A protein surface that mixes charged side chains, aromatic rings and exposed backbone poses a chemical problem for a binder. Covering nonpolar atoms is favorable, but each polar group buried along the way gives up its water and needs a new partner. The surface here spanned helices and loops of a bacterial antitoxin, and the binder was a nanobody.

Target sequence: MTIKWVKTDPLVLNGEPFCYGSRLTVRQVLELRRAGYTVTDLLKDYPELRQVGIAEAYAYAAAHRDHYADLFAADGSLHGPGFTEAEASALPPHLLVPGVVVKVAATA

Starting nanobody: QVQLVESGGGLVQPGGRLRLSCAASGFSDSSRPMQWYRQSPGTERELVAAISSSGNYTDYGDSVKGRFTISRDNAKTTVYLEMNSLKPEDTATYYCSAHERRVKYWGRGTQVTVSS

The two are predicted to dock like this:
């Protein structure tokens, strides 16, 4: 059972994909990441966000590259701090999108 | 009364160097992510560099990577941009920026002109 932390709703934020529990669109989260917001910085200023929701925003952008092309670097990653190894290890495996979310060392 | 005040701009020859400073005041927290942007006439502002609250993460625009260095002194609530190997295309007004309570603030900008 997986909680969806990125939602779309035509009545919310003009239909823009957004991080559930917040008023932040996927684009706004990614722009803050590019502006230097680590996961820690972001959760401090936006305590309504979840680390898993930030990772889902990354996964959503990777599935919709045309819409977010300006936020991707030449190597195919999203601009910004990415996820540390510790942060990535705390994420559900389905959100460990290769080249976008920091890869987790093998094991469980 | 959040304020961001840039300084250190000026006229310099190609290959020269400058160090910009951004003094922050009126923020609720002295340690926050901060950015440098620049804008040439007729263009949109573009991100030059970003730094995390601790300074552990930095990033740069492609055109300045390897030449510019962002750093910070949280005791002085100041962020710096060291610019080396300056080129005429670096000519722009440089702005620092930061968020406070989800609002983005900008300084007045400082002019950097790189010309022979």

Every structure and binding outcome below came from computation, and none from experiment. Residues are numbered sequentially along each chain, not by an antibody scheme. Each design made one substitution in the baseline, the best nanobody up to that point.

## Design 1: R102->Q

R102, in the nanobody's CDR3, packed on target Y46 and formed a salt bridge with target E48. With glutamine there, the variant was predicted to bind about as strongly as the baseline. Q102 only grazed target R23, L24 and Y46, while the backbone of binder R101 gained a hydrogen bond to Y46. That bond may have offset the lost salt bridge.

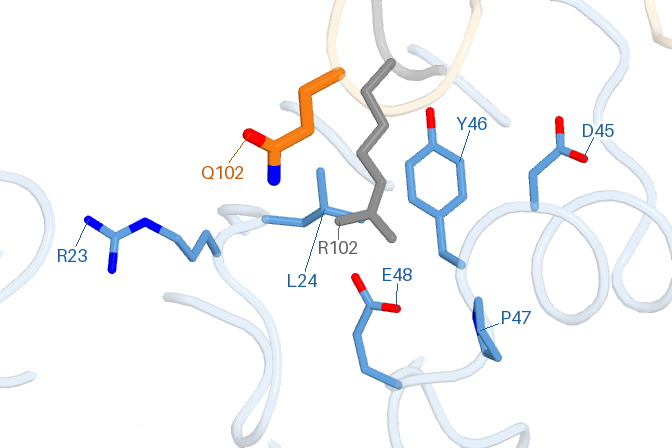
R102->Q beside target R23, L24, Y46 and E48, with the old side chain gray, the new one orange and target residues blue. Only one of the repeated predictions is pictured each time, with dashes for its possible hydrogen bonds; a bond that most other predictions lack is treated as absent in the text.

## Design 2: R102->S

The same arginine, with its contacts to target Y46 and E48, was next shortened to serine. In silico, this looked like an even trade. S102 scarcely reached Y46, and the backbone bond from binder R101 appeared again. Arginine evidently offered little net advantage over a small polar residue.

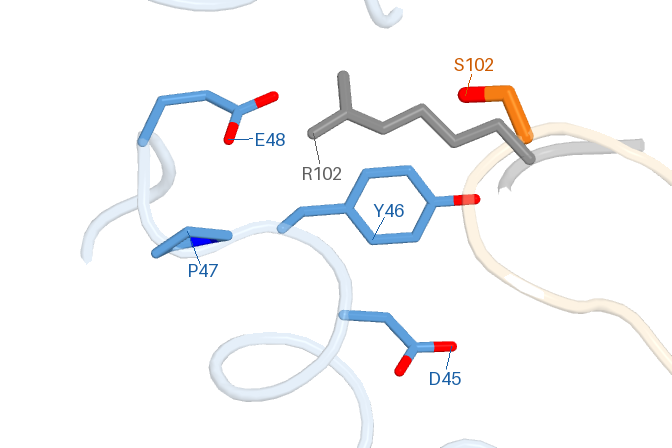
R102->S beside target D45, Y46, P47 and E48.

## Design 3: Q35->I

Binder Q35, in CDR1, packed on target A35 and hydrogen-bonded to its backbone. Isoleucine brought a loss of predicted affinity. It kept the packing, and binder H99 gained contact with target Y37, but a hydrocarbon side chain could not make the hydrogen bond. Leaving that backbone group without its partner was the likely cost.

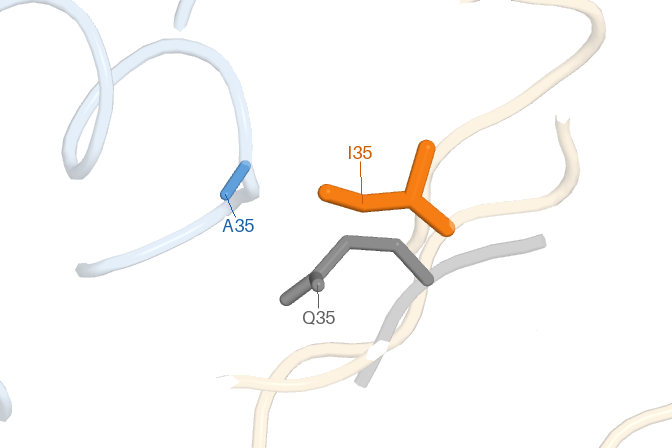
Q35->I beside target A35.

## Design 4: R102->K

Lysine preserved the positive charge with which binder R102 met target E48 while lying against Y46. Computed affinity was maintained. K102 reproduced both contacts, as suited another long, flexible cation, and binder H99 picked up packing on target Y37. The starting nanobody remained the baseline.

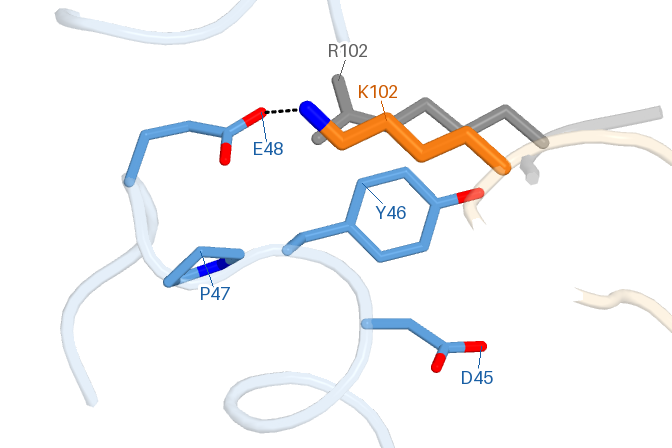
R102->K beside target D45, Y46, P47 and E48.

## Design 5: R102->Y

Tyrosine put a neutral ring where binder R102 had touched target Y46 and E48. The modelled complex bound more tightly than the baseline. Y102 packed on target R23, L24 and Y46 and hydrogen-bonded to both E48 and the R23 backbone. Its neighbor, binder R101, gained a salt bridge with E48, a hydrogen bond to the backbone of target D45, and one from its own backbone to Y46.

The ring probably filled space that the other side chains had covered poorly, while R101 took over the charge pairing. This variant became the baseline.

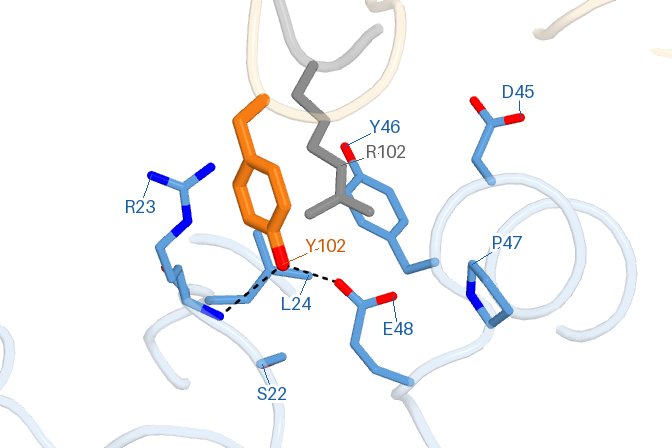
R102->Y beside target R23, L24, D45, Y46 and E48.

## Design 6: K104->Q

Binder K104, in CDR3, had no lasting contact with the target. The glutamine variant was expected to bind about as well as the baseline. Q104 also stayed clear, which probably explained the indifference. Binder D29 came near the like charge of target D45, without evident penalty.

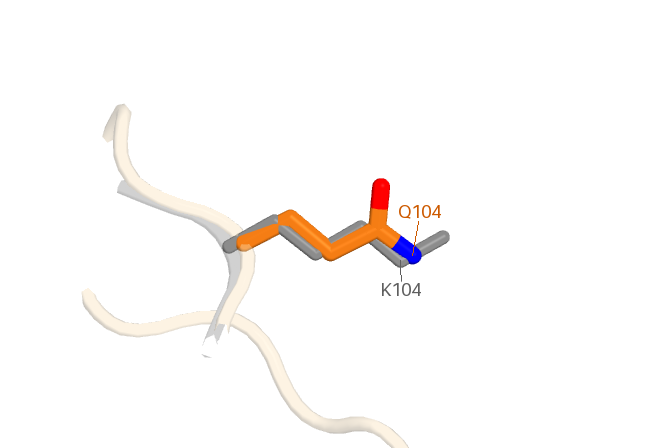
K104->Q, with no target residue close enough to be drawn.

## Design 7: S30->P

Binder S30, in CDR1, likewise made no persistent target contact. Computation showed essentially no change in binding with proline. P30 formed no contact either, and the loop apparently tolerated its more restricted backbone.

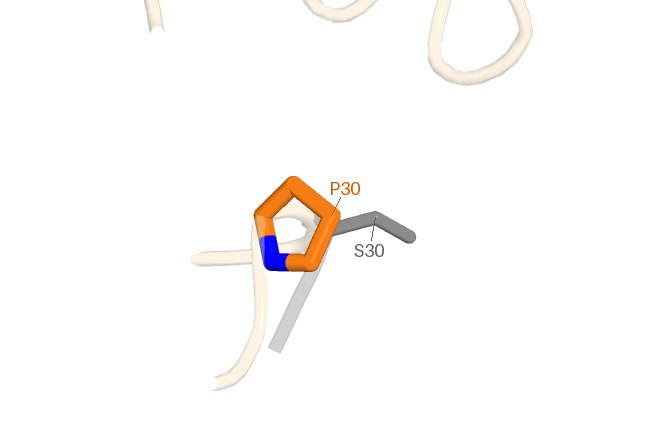
S30->P, with no target residue near enough to be shown.

## Design 8: S31->D

Binder S31, also in CDR1, brushed target K44. Aspartate left predicted affinity level with the baseline. Despite their opposite charges, D31 and K44 only grazed each other and formed no salt bridge. An ion pair this loose would probably remain screened by water.

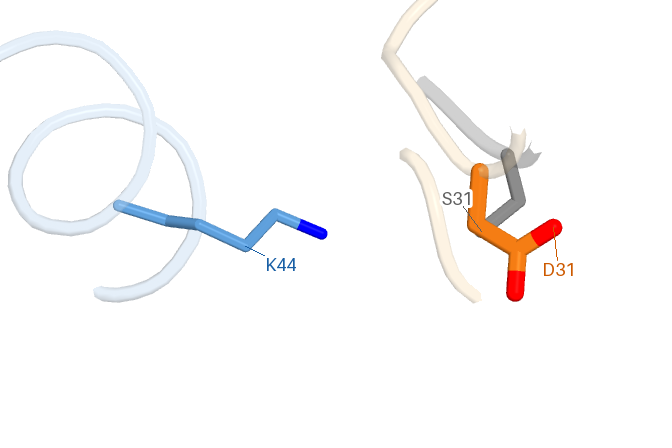
S31->D beside target K44.

## Design 9: H99->Y

Binder H99, in CDR3, packed on target L32. With tyrosine in its place, computed affinity held steady. The larger ring reached target Y37 as well as L32, but binder Y102 lost its hydrogen bond to the backbone of target R23. Gain and loss may have cancelled, and histidine was retained.

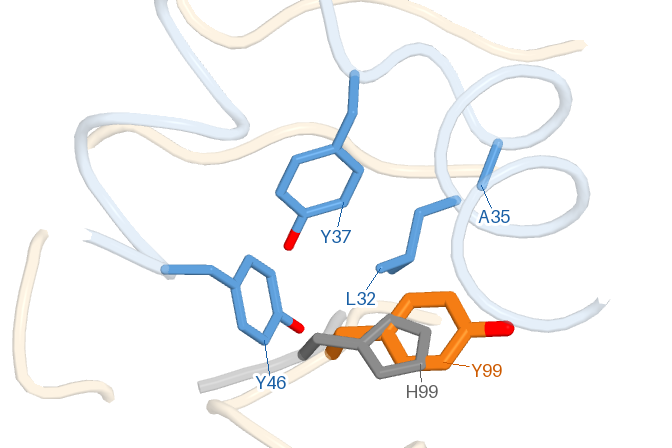
H99->Y beside target L32, A35, Y37 and Y46.

## Design 10: Y57->R

Binder Y57, in CDR2, lay against target G36, G80 and P81 and hydrogen-bonded to the G80 backbone. The arginine variant was modelled to bind less tightly than the baseline. R57 gave up all these contacts and packed on target T38 instead. Glycine and proline offer surfaces on which a ring can rest, and a flexible, charged chain was probably a poor match for them.

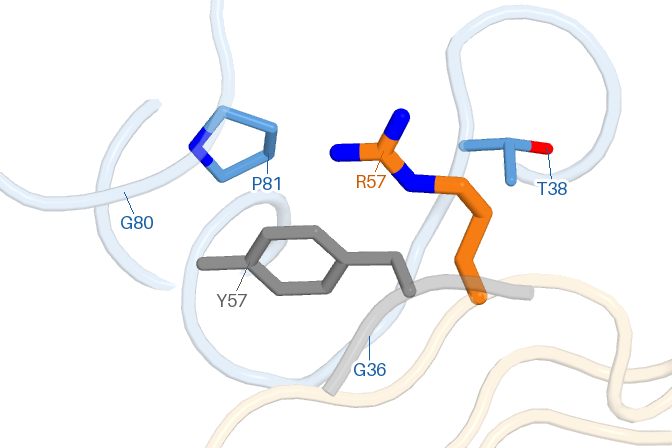
Y57->R beside target G36, T38, G80 and P81.

## Design 11: Y102->N

Binder Y102 packed on target R23, L24 and Y46 and made hydrogen bonds to R23 and E48. Asparagine was predicted to bind less strongly than the baseline. N102 made only glancing contact with L24 and Y46, and new packing of binder H99 on target Y37 did not compensate. Like glutamine and serine, it presumably lacked the surface and reach of tyrosine.

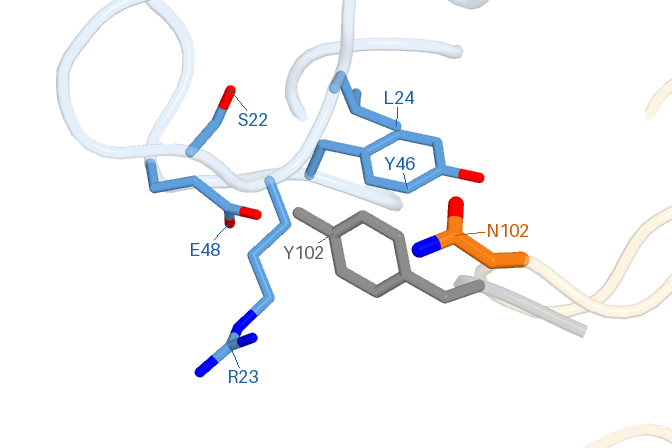
Y102->N beside target R23, L24, Y46 and E48.

## Design 12: S31->T

Threonine added a methyl group to binder S31, at the fringe of target K44. In silico, binding looked much the same. T31 touched K44 just as lightly. As with aspartate, the position seemed too peripheral for the substitution to matter.

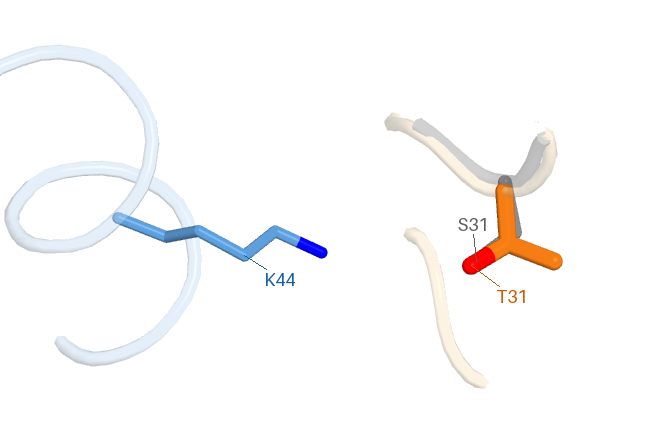
S31->T beside target K44.

## Design 13: D59->Y

Binder D59, in CDR2, made only faint contact with target H79. Tyrosine gave a gain in predicted affinity. Y59 packed on target R34 and H79, and the backbone of binder H99 gained a hydrogen bond to target Y37, although binder S53 lost its backbone bond to target D41.

Arginine and histidine both have flat groups that pack well against rings, which probably favored tyrosine over a short, strongly hydrated carboxylate. This variant, R102->Y/D59->Y, became the baseline.

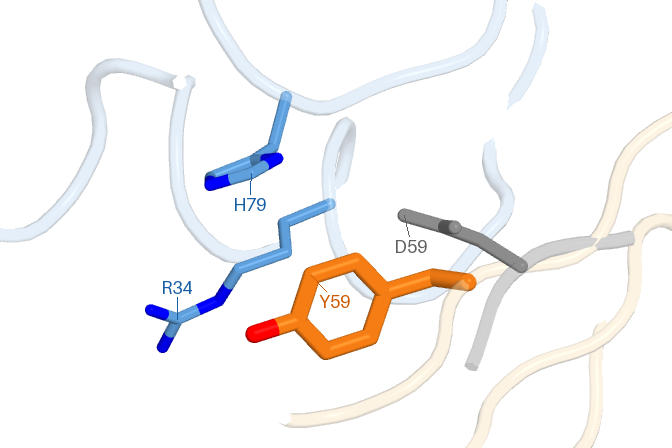
D59->Y beside target R34 and H79.

## Design 14: Y57->G

Glycine removed the binder side chain that covered target G36, G80 and P81. Computed affinity fell sharply. G57 held no contact with the target, binder Y59 lost its packing on target H79, and the backbone bond from binder H99 to target Y37 disappeared. Binder S53 regained its backbone bond to target D41, but this was not enough. The Y57 ring apparently both supplied contacts and helped seat other residues, and glycine may also have loosened CDR2.

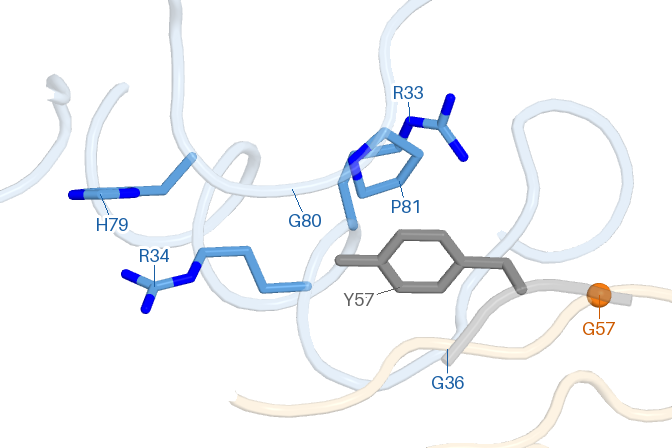
Y57->G beside target R34, G36, H79, G80 and P81.

## Design 15: I51->R

Binder I51, in CDR2, lay only marginally against target A35 and G36. With arginine, predicted affinity worsened. R51 made the same slight contacts, so the interface did not explain the result. This isoleucine usually faces a nanobody's core, where a charge might have disturbed the loop's support.

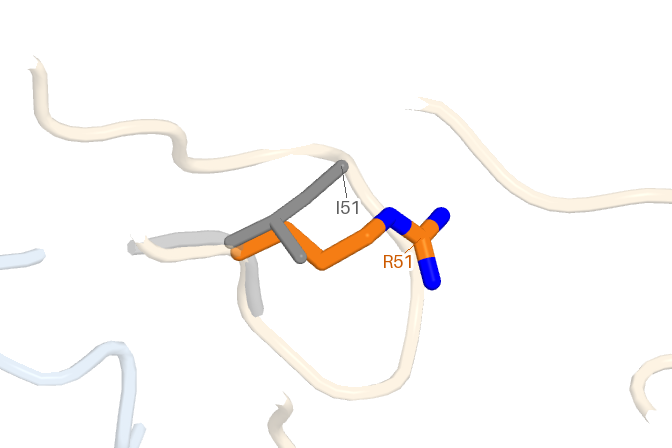
I51->R, with no target residue close enough to appear.

## Design 16: R101->L

Binder R101, in CDR3, formed a salt bridge with target E48 and hydrogen bonds to target D45 and Y46. The leucine variant was predicted to bind far less tightly than the baseline. No reliable binding arrangement emerged, so its contacts could not be described. Leucine could supply neither the charge for E48 nor the side-chain bond to the D45 backbone, which suggested that these helped anchor CDR3.

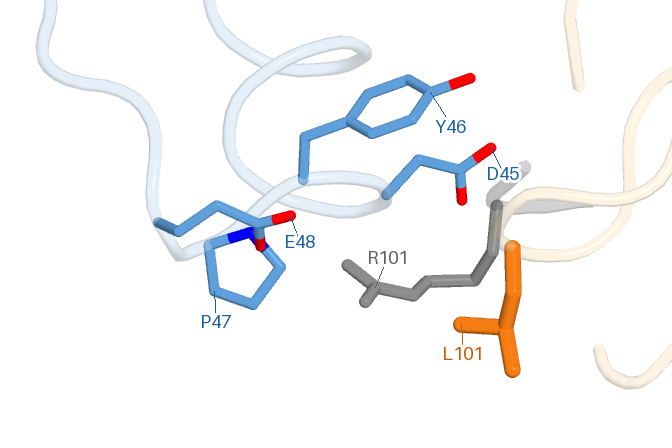
R101->L beside target D45, Y46, P47 and E48, with the variant laid onto the baseline's pose.

## What the target wants

The best nanobody was design 13, carrying R102->Y/D59->Y. It was predicted to bind far better than the starting sequence, with a confidently modelled interface.

Its sequence: QVQLVESGGGLVQPGGRLRLSCAASGFSDSSRPMQWYRQSPGTERELVAAISSSGNYTYYGDSVKGRFTISRDNAKTTVYLEMNSLKPEDTATYYCSAHERYVKYWGRGTQVTVSS

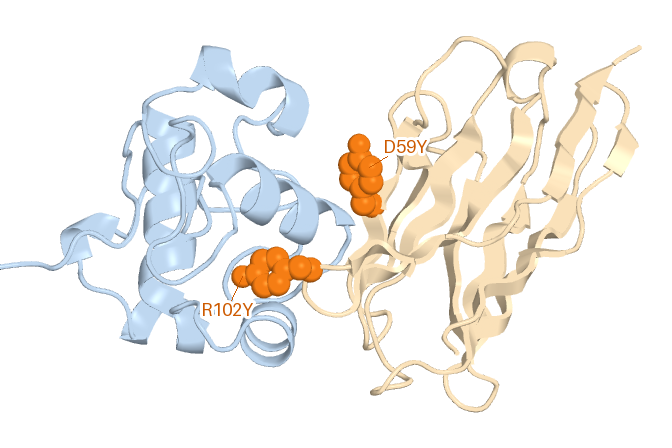
The whole complex, with the target pale blue, the binder pale orange and the side chains that differ from the start as orange spheres.

The predictions favored tyrosine at three binder positions: 57 against target G36, G80 and P81; 59 against target R34 and H79; and 102 against target R23, L24 and Y46, with hydrogen bonds to R23 and E48. They also favored arginine at binder 101, paired with target E48 and the D45 backbone, and a hydrogen-bonding side chain at binder 35 for the backbone of target A35.

Other contacts were present but untested, including salt bridges from binder D29 and R32 to target K44 and D45, respectively, and packing of binder P33 on target G36, Y37 and D41. Binder positions 30, 31, 99 and 104 accepted the substitutions tried without predicted benefit.

The predictions argued against removing the ring at binder 57 or 102, placing arginine at 51, and exchanging the polar side chain at 35 or 101 for a hydrocarbon. Overall, they favored rings over the target's flat patches and a partner for each polar group covered.